A binder for this site on the DUF4142 domain-containing protein from Sphingobacterium had to cover a mostly helical surface where greasy side chains sit among polar and charged ones. Burying the first kind is usually favorable, while burying the second without a partner is costly. All structures and binding effects here were computed rather than measured, and they could be mistaken.

The target: MKRYLKYCFAVLGTVILFLPRISAQEANRDQEFLTKAVSSNQFEIALGTQALKQSENEEIKRYGQMLINDHTKVLEELQDAALAKKLVVPNGMEENQASILESLSVLSGADFDNAFKDVAVKTHESAIVLFENAANNLSDQEFRSWAAEKVPSLRNHLEQAKSLQVKSKSDTPSHSMKEDSIETL

The starting design, a 67-residue minibinder: SDRRDDRDDREMRIARIEMLLMILDIQIDKIEKDSGNNPSPEDRIQIPLLQIMKSALQSLLRRLKAA

Structure prediction before any mutation:
């Protein structure tokens, strides 16, 4: 009996050494997804906030409010998953995302609405690819199933972004910007 | 007259836009250099997003300078 305990302890020790390494590789894939998904949802919330603040187009504003509502829920679920799965939630957005938002902040009118639409389309195309890949490739089955469940909403956001009615720059009057400044002598 | 204030505002907007364009160019160049000949899926998405903003800012800048 004591001799078998020595062999069981040695076998258990070997398994322990391999389990942490396998778990670390699996956590790396799931951590990489979590990091990108949190960052993406934070960006979409900020993008929607800019639509409410900067656009006078009611359709753009309603789309922006939908982005805030839906991506806030996804972000909360990601934070809960991170806690439950002992993953790290990143602090804030990436530099490139911040530069995109800062660049949007200097636009107004049709310039803002056109750039907002183009960014919303591209970022949702990107998010769909990210979540579809996660649905197939994450190590955690619950996380895979959760990612798959988000794809229909992301596709709906994409189709709504594509359908946004925005003014062309060619709709700008050809006269000077002081059209009401003509004074009679 | 408020024309001096309008010119100062336009000049500040131009300077800010030129700074943002420089930052966007640096970010695009960094991604391209770090990727080399093998861009990640993430790099393929980030560059188009930065280029969308660069195009919009370049269009606005041309109009502000022509005024």
């Amino acid at each position: 009996m004591k001799r078998y305990l020595k062999y069981c302890f040695a076998v258990l020790g070997t398994v322990i050494l391999f389990l942490p390494r396998i778990s670390a590789q699996e956590a790396n894939r799931d951590q990489e997804f979590l990091t990108k998904a949190v960052s993406s949802n934070q960006f979409e919330i900020a993008l929607g906030t800019q639509a409410l603040k900067q656009s006078e187009n009611e359709e753009i504003k309603r789309y922006g409010q939908m982005l805030i509502n839906d991506h806030t829920k996804v972000l909360e679920e990601l934070q809960d998953a991170a806690l439950a799965k002992k993953l790290v939630v990143p602090n804030g957005m990436e530099e490139n995302q911040a530069s995109i938002l800062e660049s949007l902040s200097v636009l107004s009118g049709a310039d803002f609405d056109n750039a907002f639409k183009d960014v919303a389309v591209k970022t949702h195309e990107s998010a769909i690819v990210l979540f579809e890949n996660a649905a197939n490739n994450l190590s955690d089955q619950e996380f895979r199933s959760w990612a798959a469940e988000k794809v229909p909403s992301l596709r709906n956001h994409l189709e709504q972004a594509k359908s946004l009615q925005v003014k062309s720059k060619s709709d700008t009057p050809s006269h000077s910007m002081k059209e009401d400044s003509i004074e009679t002598l | 007259s408020d024309r001096r204030d309008d010119r100062d505002d336009r000049e500040m907007r131009i300077a800010r836009i030129e700074m943002l364009l420089m930052i966007l160019d640096i970010q695009i160049d960094k991604i391209e250099k770090d990727s080399g000949n093998n861009p990640s899926p993430e790099d393929r998405i980030q560059i188009p997003l930065l280029q969308i903003m660069k195009s919009a800012l370049q269009s606005l800048l041309r109009r502000l300078k022509a005024a």

The binder's second helix made most of the contact, laying I45, L49, L50, I52 and M53 against a patch that included the target's I100, V119 and K122. From its first helix, Q27 hydrogen-bonded to the target's N96 and S99. Binder residues R16, E42 and R63 formed salt bridges with the target's E102, K36 and D111, respectively. Each variant was made from the best design so far, the working design, and compared with it.

When A to R at position 56, L to M at position 57 and L to M at position 60 were introduced, the predicted complex was far weaker, with no reliable binding pose. On the binder's second helix, A56 had grazed the target's L107 and A115, L57 had rested on S103, and L60 had sat lightly by V106, L107 and D111. A long, charged arginine may have fitted poorly in alanine's greasy niche, though the methionines could also have contributed.

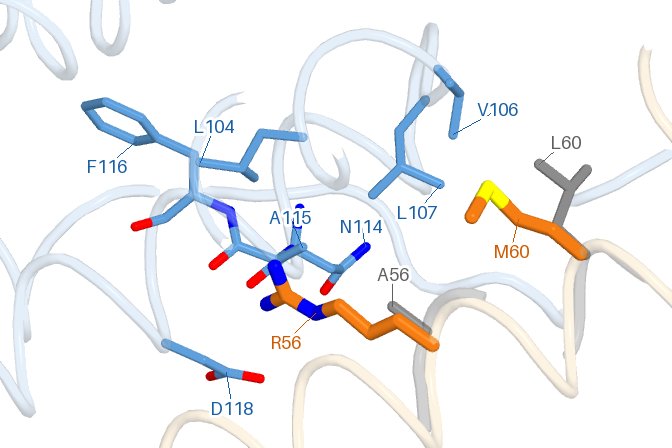
A to R at 56 and L to M at 60, overlaid on the earlier pose near the target's L107 and A115, with old side chains gray, new ones orange and target residues blue. Each close-up shows one of several predicted models, with close polar atoms joined by dashes; the text follows the consensus of the predictions, so the two can differ.

D to R at position 6 with E to L at position 42 drew a computed call of much worse, and the binder found no dependable placement. Its D6, on the first helix, had made no steady target contact. Its E42 had paired with the target's K36 while lying near the like-charged E94. Leucine could not keep that salt bridge, but the charge reversal at position 6 was also a suspect.

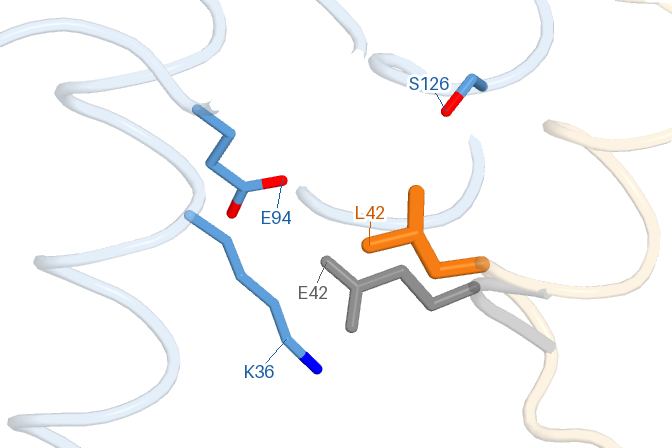
E to L at 42, overlaid on the earlier pose beside the target's K36, E94 and S126.

For the variant with Q to L at position 27 and R to N at position 63, binding was expected to be far weaker, and no convincing complex emerged. Leucine could not make Q27's hydrogen bonds to the target's N96 and S99, and the short, neutral asparagine could not replace R63's salt bridge to the target's D111. Either loss might have been enough.

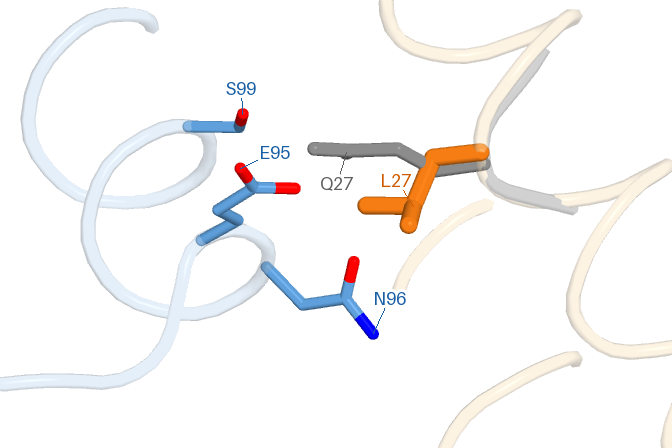
Q to L at 27, overlaid on the earlier pose beside the target's E95, N96 and S99.

The variant with I to V at position 31, P to E at position 41 and M to A at position 53 was predicted to bind more avidly, and it became the working design. Binder V31 brushed the target's N96 as isoleucine had, while E41 lay against the target's V129, a contact proline had lacked. Where M53 had reached the target's I100, S103, L104 and A115, alanine touched only I100. Binder I52 gained the target's V119, and L49 lost I100. The helix may have settled differently, but no single substitution could be credited.

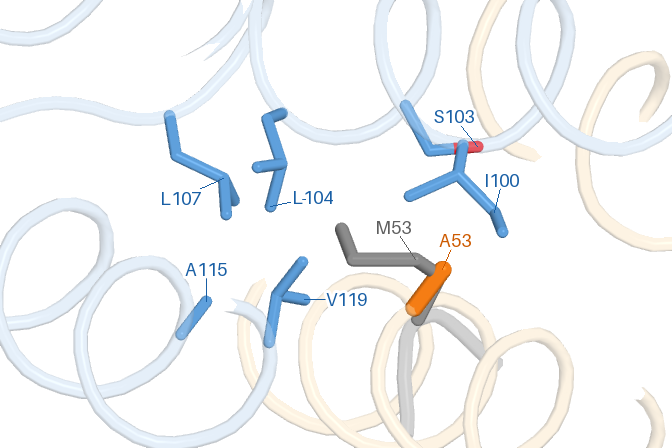
M to A at 53, with the target's I100, S103, L104 and A115.

When P to A at position 48 and S to H at position 59 were introduced, the modelled complex was tighter, and both were carried into the working design. Binder A48 kept proline's contact with the target's K122. In the preceding design, S59 had hydrogen-bonded to the target's D171, whereas histidine leaned on K169 instead. Alanine suits a helix better than proline, and a histidine ring can lie along a lysine's carbon chain, so either might have helped.

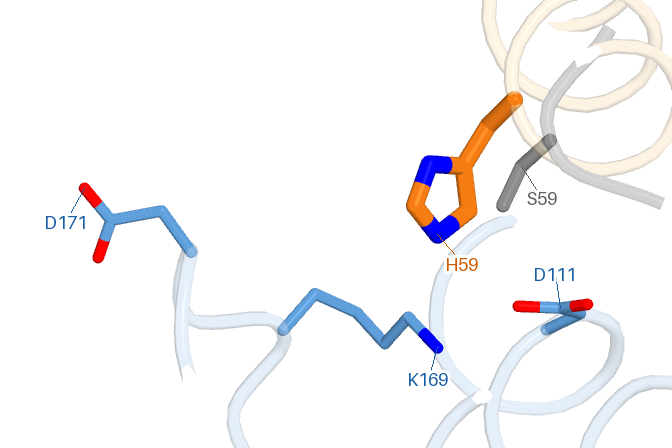
S to H at 59, with the target's D111, K169 and D171.

R to F at position 16, V to N at position 31 and I to V at position 45 together were called much worse in the prediction, which gave no trustworthy pose. Binder R16 had paired with the target's E102 and lain against V106, and phenylalanine could offer the greasy contact but not the charge. Binder V31 had only skimmed the target's N96, while I45 had covered K122 and S126. The lost salt bridge was a plausible cause, though not an isolated one.

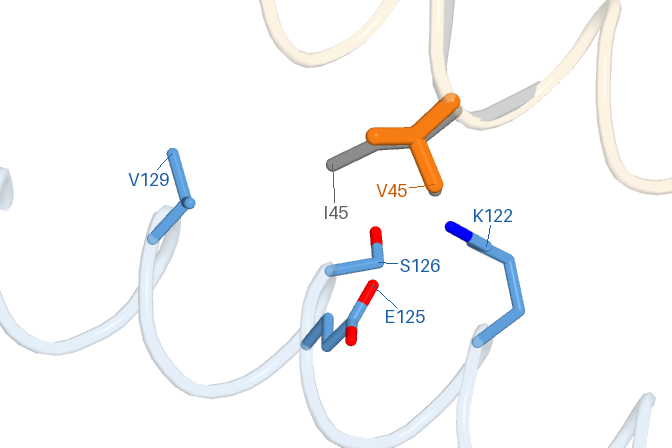
I to V at 45, overlaid on the earlier pose near the target's K122 and S126.

For A to S at position 48, L to V at position 49 and A to I at position 53, expected binding was on par with the working design's, so none was kept. Binder S48 still met the target's K122. V49 held the target's V119 and K122 and traded T123 for I100, while I53 reached beyond I100 to L104 and V119. Binder I52 lost V119, so the packing seemed to have been redistributed without net benefit.

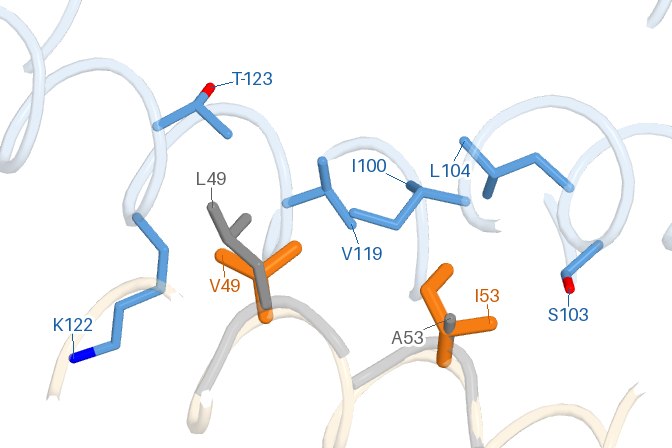
L to V at 49 and A to I at 53, with the target's I100, L104, V119 and K122.

The variant with V to L at position 31, E to L at position 42 and A to M at position 53 was predicted to bind about as well as the working design, which stayed in place. Binder L31 remained at the fringe of the target's N96. L42 exchanged the salt bridge to the target's K36 for packing on S126 and V129. M53 regained the target's S103 and L104, while I52 again lost V119. Leucine's acceptance at 42 cast suspicion on the earlier arginine at 6, although the surrounding design had since changed.

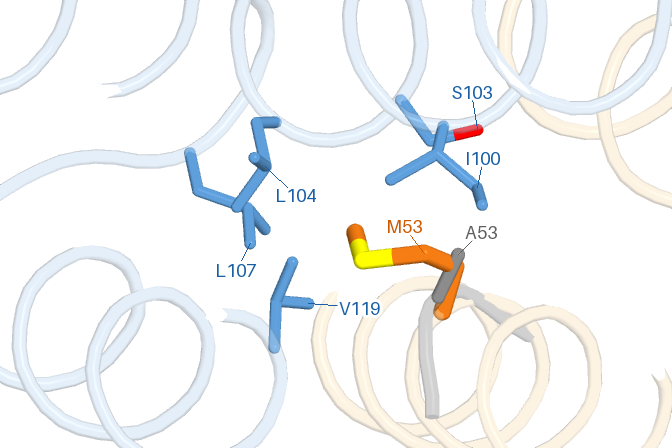
A to M at 53, with the target's I100, S103 and L104.

When E to L at position 42 and L to I at position 49 were introduced, the modelled complex was about as tight as the working design's. Binder L42 left the target's K36 for S126, V129 and L130, and I49 added I100 to leucine's V119, K122 and T123. Elsewhere, binder L24, Q27 and Q46 picked up the target's S99, E95 and N96, respectively, but Q27 lost its hydrogen bonds and A48 left K122. Gains and losses may have cancelled.

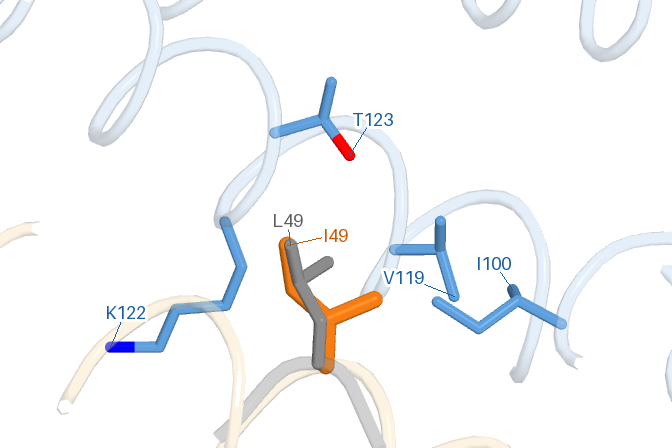
L to I at 49, with the target's I100, V119, K122 and T123.

M to E at position 19 with L to I at position 49 drew a predicted call of no real difference. Position 19, on the binder's first helix, made no lasting target contact with either side chain. Binder I49 again added the target's I100, but A53 lost that same residue, and Q27 lost its hydrogen bond to the target's N96.

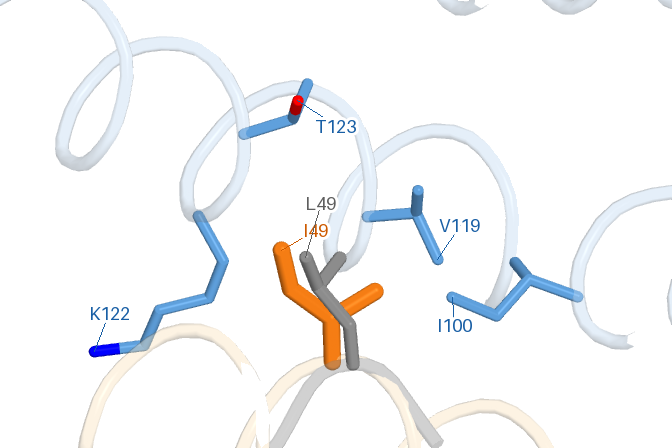
L to I at 49, beside the target's I100, V119, K122 and T123.

For L to I at position 60 and R to T at position 63, binding was expected to be far weaker, with no credible pose. Near the end of the binder's second helix, L60 had rested on the target's L107 and R63 had paired with D111. Threonine removed the charge, and both new side chains branch close to the backbone, which helices tend to dislike. Either effect could have mattered.

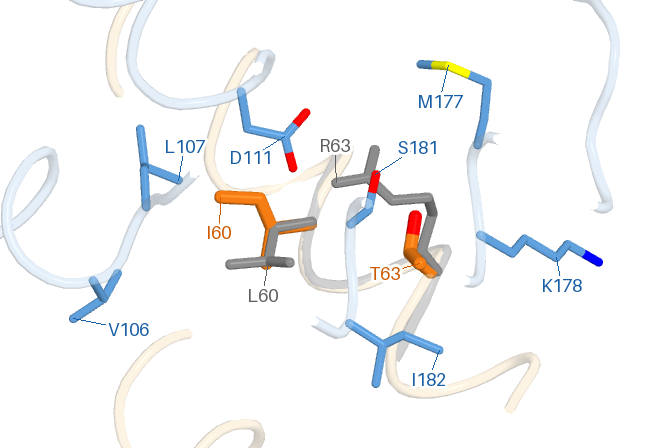
L to I at 60 and R to T at 63, overlaid on the earlier pose near the target's L107 and D111.

The variant with L to A at position 24 and E to T at position 42 was predicted to bind much less avidly, although it still docked. Binder L24 had lightly touched the target's S99 and S103, and alanine grazed only S99. T42 brushed the target's K36 with no salt bridge and none of the packing that leucine had supplied there. Binder Q27 traded its hydrogen bonds for contact with the target's E95, Q46 hydrogen-bonded to N96, and I52 lost V119. Shrinking both side chains may have left too little support.

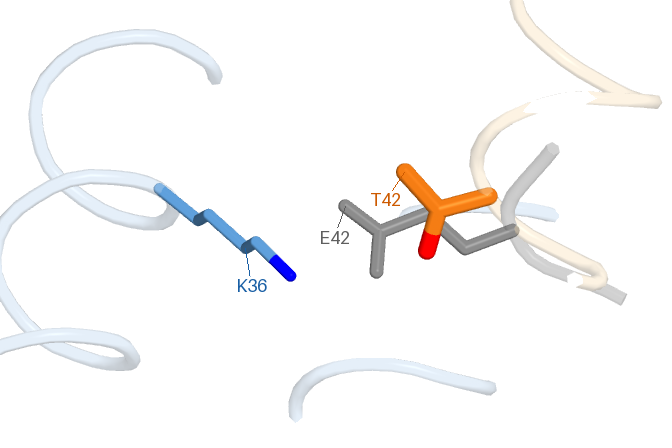
E to T at 42, with the target's K36.

When N to G at position 37 and L to I at position 49 were introduced, the computed complex was essentially no tighter or weaker. Position 37, in the binder's loop, had no steady target contact before or after. Binder I49 kept the target's V119 and K122 and swapped T123 for I100, which A53 once more gave up.

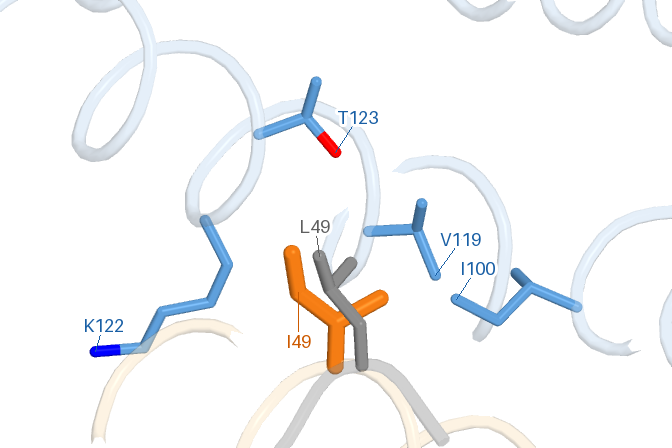
L to I at 49, among the target's I100, V119, K122 and T123.

R to V at position 16 with L to Y at position 49 received a computed call of much worse, and no reliable pose formed. Valine could not reproduce R16's salt bridge to the target's E102. Binder L49 had nestled against the target's V119, K122 and T123, where tyrosine's large ring and hydroxyl may have been hard to accommodate. The two effects could not be separated.

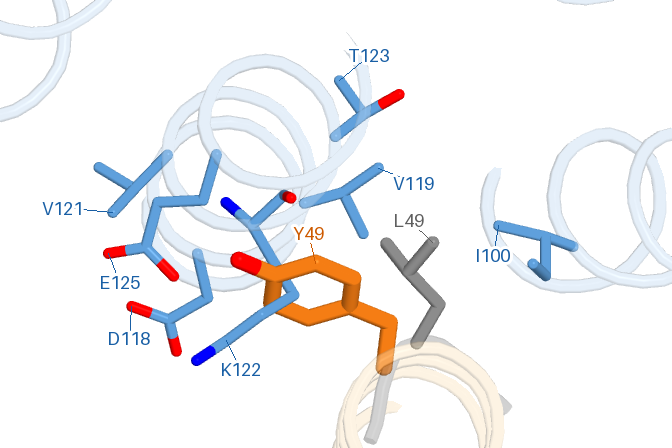
L to Y at 49, overlaid on the earlier pose near the target's V119, K122 and T123.

For R to M at position 13, L to I at position 49 and R to Q at position 63, expected binding was far weaker, with no dependable placement. Binder R13 had only grazed the target's V106, and I49 had been tolerated repeatedly. That pointed toward R63, since neutral glutamine could not preserve its salt bridge to the target's D111, though a role for position 13 remained possible.

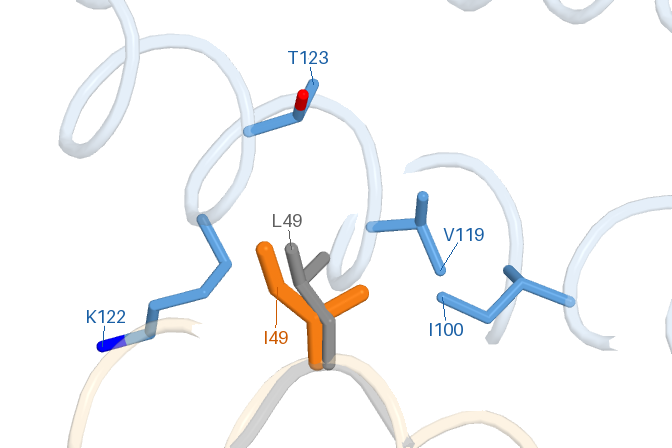
L to I at 49, overlaid on the earlier pose near the target's I100, V119, K122 and T123.

The best design overall carried V31, E41, A48, A53 and H59. It was predicted to bind better than the starting design, with a confidently modelled interface.

Its sequence: SDRRDDRDDREMRIARIEMLLMILDIQIDKVEKDSGNNPSEEDRIQIALLQIAKSALQHLLRRLKAA

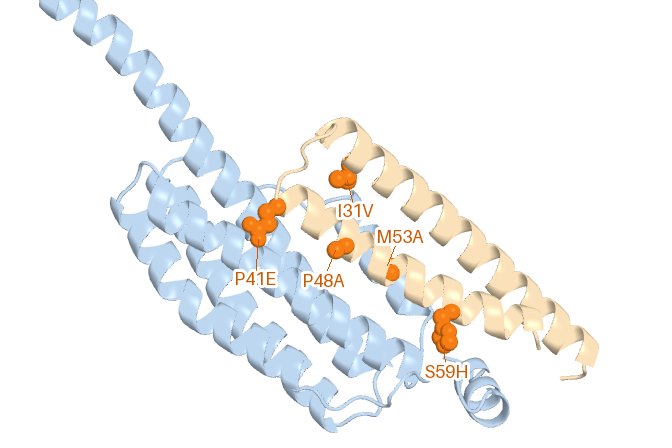
The whole final complex, with the target pale blue, the binder pale orange and side chains that differ from the start as orange spheres.

The predictions favored a greasy second helix, with binder I45, L49, L50, I52, L57 and L60 spread over the target surface around I100, L107, V119 and K122. Position 49 accepted leucine, isoleucine or valine, while tyrosine appeared only in a much weaker variant. Alanine sufficed at 53, and variants with more bulk there brought no predicted gain. The favorable combinations also replaced the prolines at 41 and 48 and set histidine at 59 against the target's K169.

Around that core, the predictions favored keeping binder R16 opposite the target's E102 and R63 opposite D111. Every variant that replaced either lost its pose, though always alongside other substitutions. Position 42 could use glutamate to pair with the target's K36 or leucine to cover S126 and V129. Glutamine remained the safer choice at 27, even though its hydrogen bonds were sometimes dispensable. On the shared evidence of combined substitutions, the predictions argued against arginine at 6 or 56, and against pairing alanine at 24 with threonine at 42.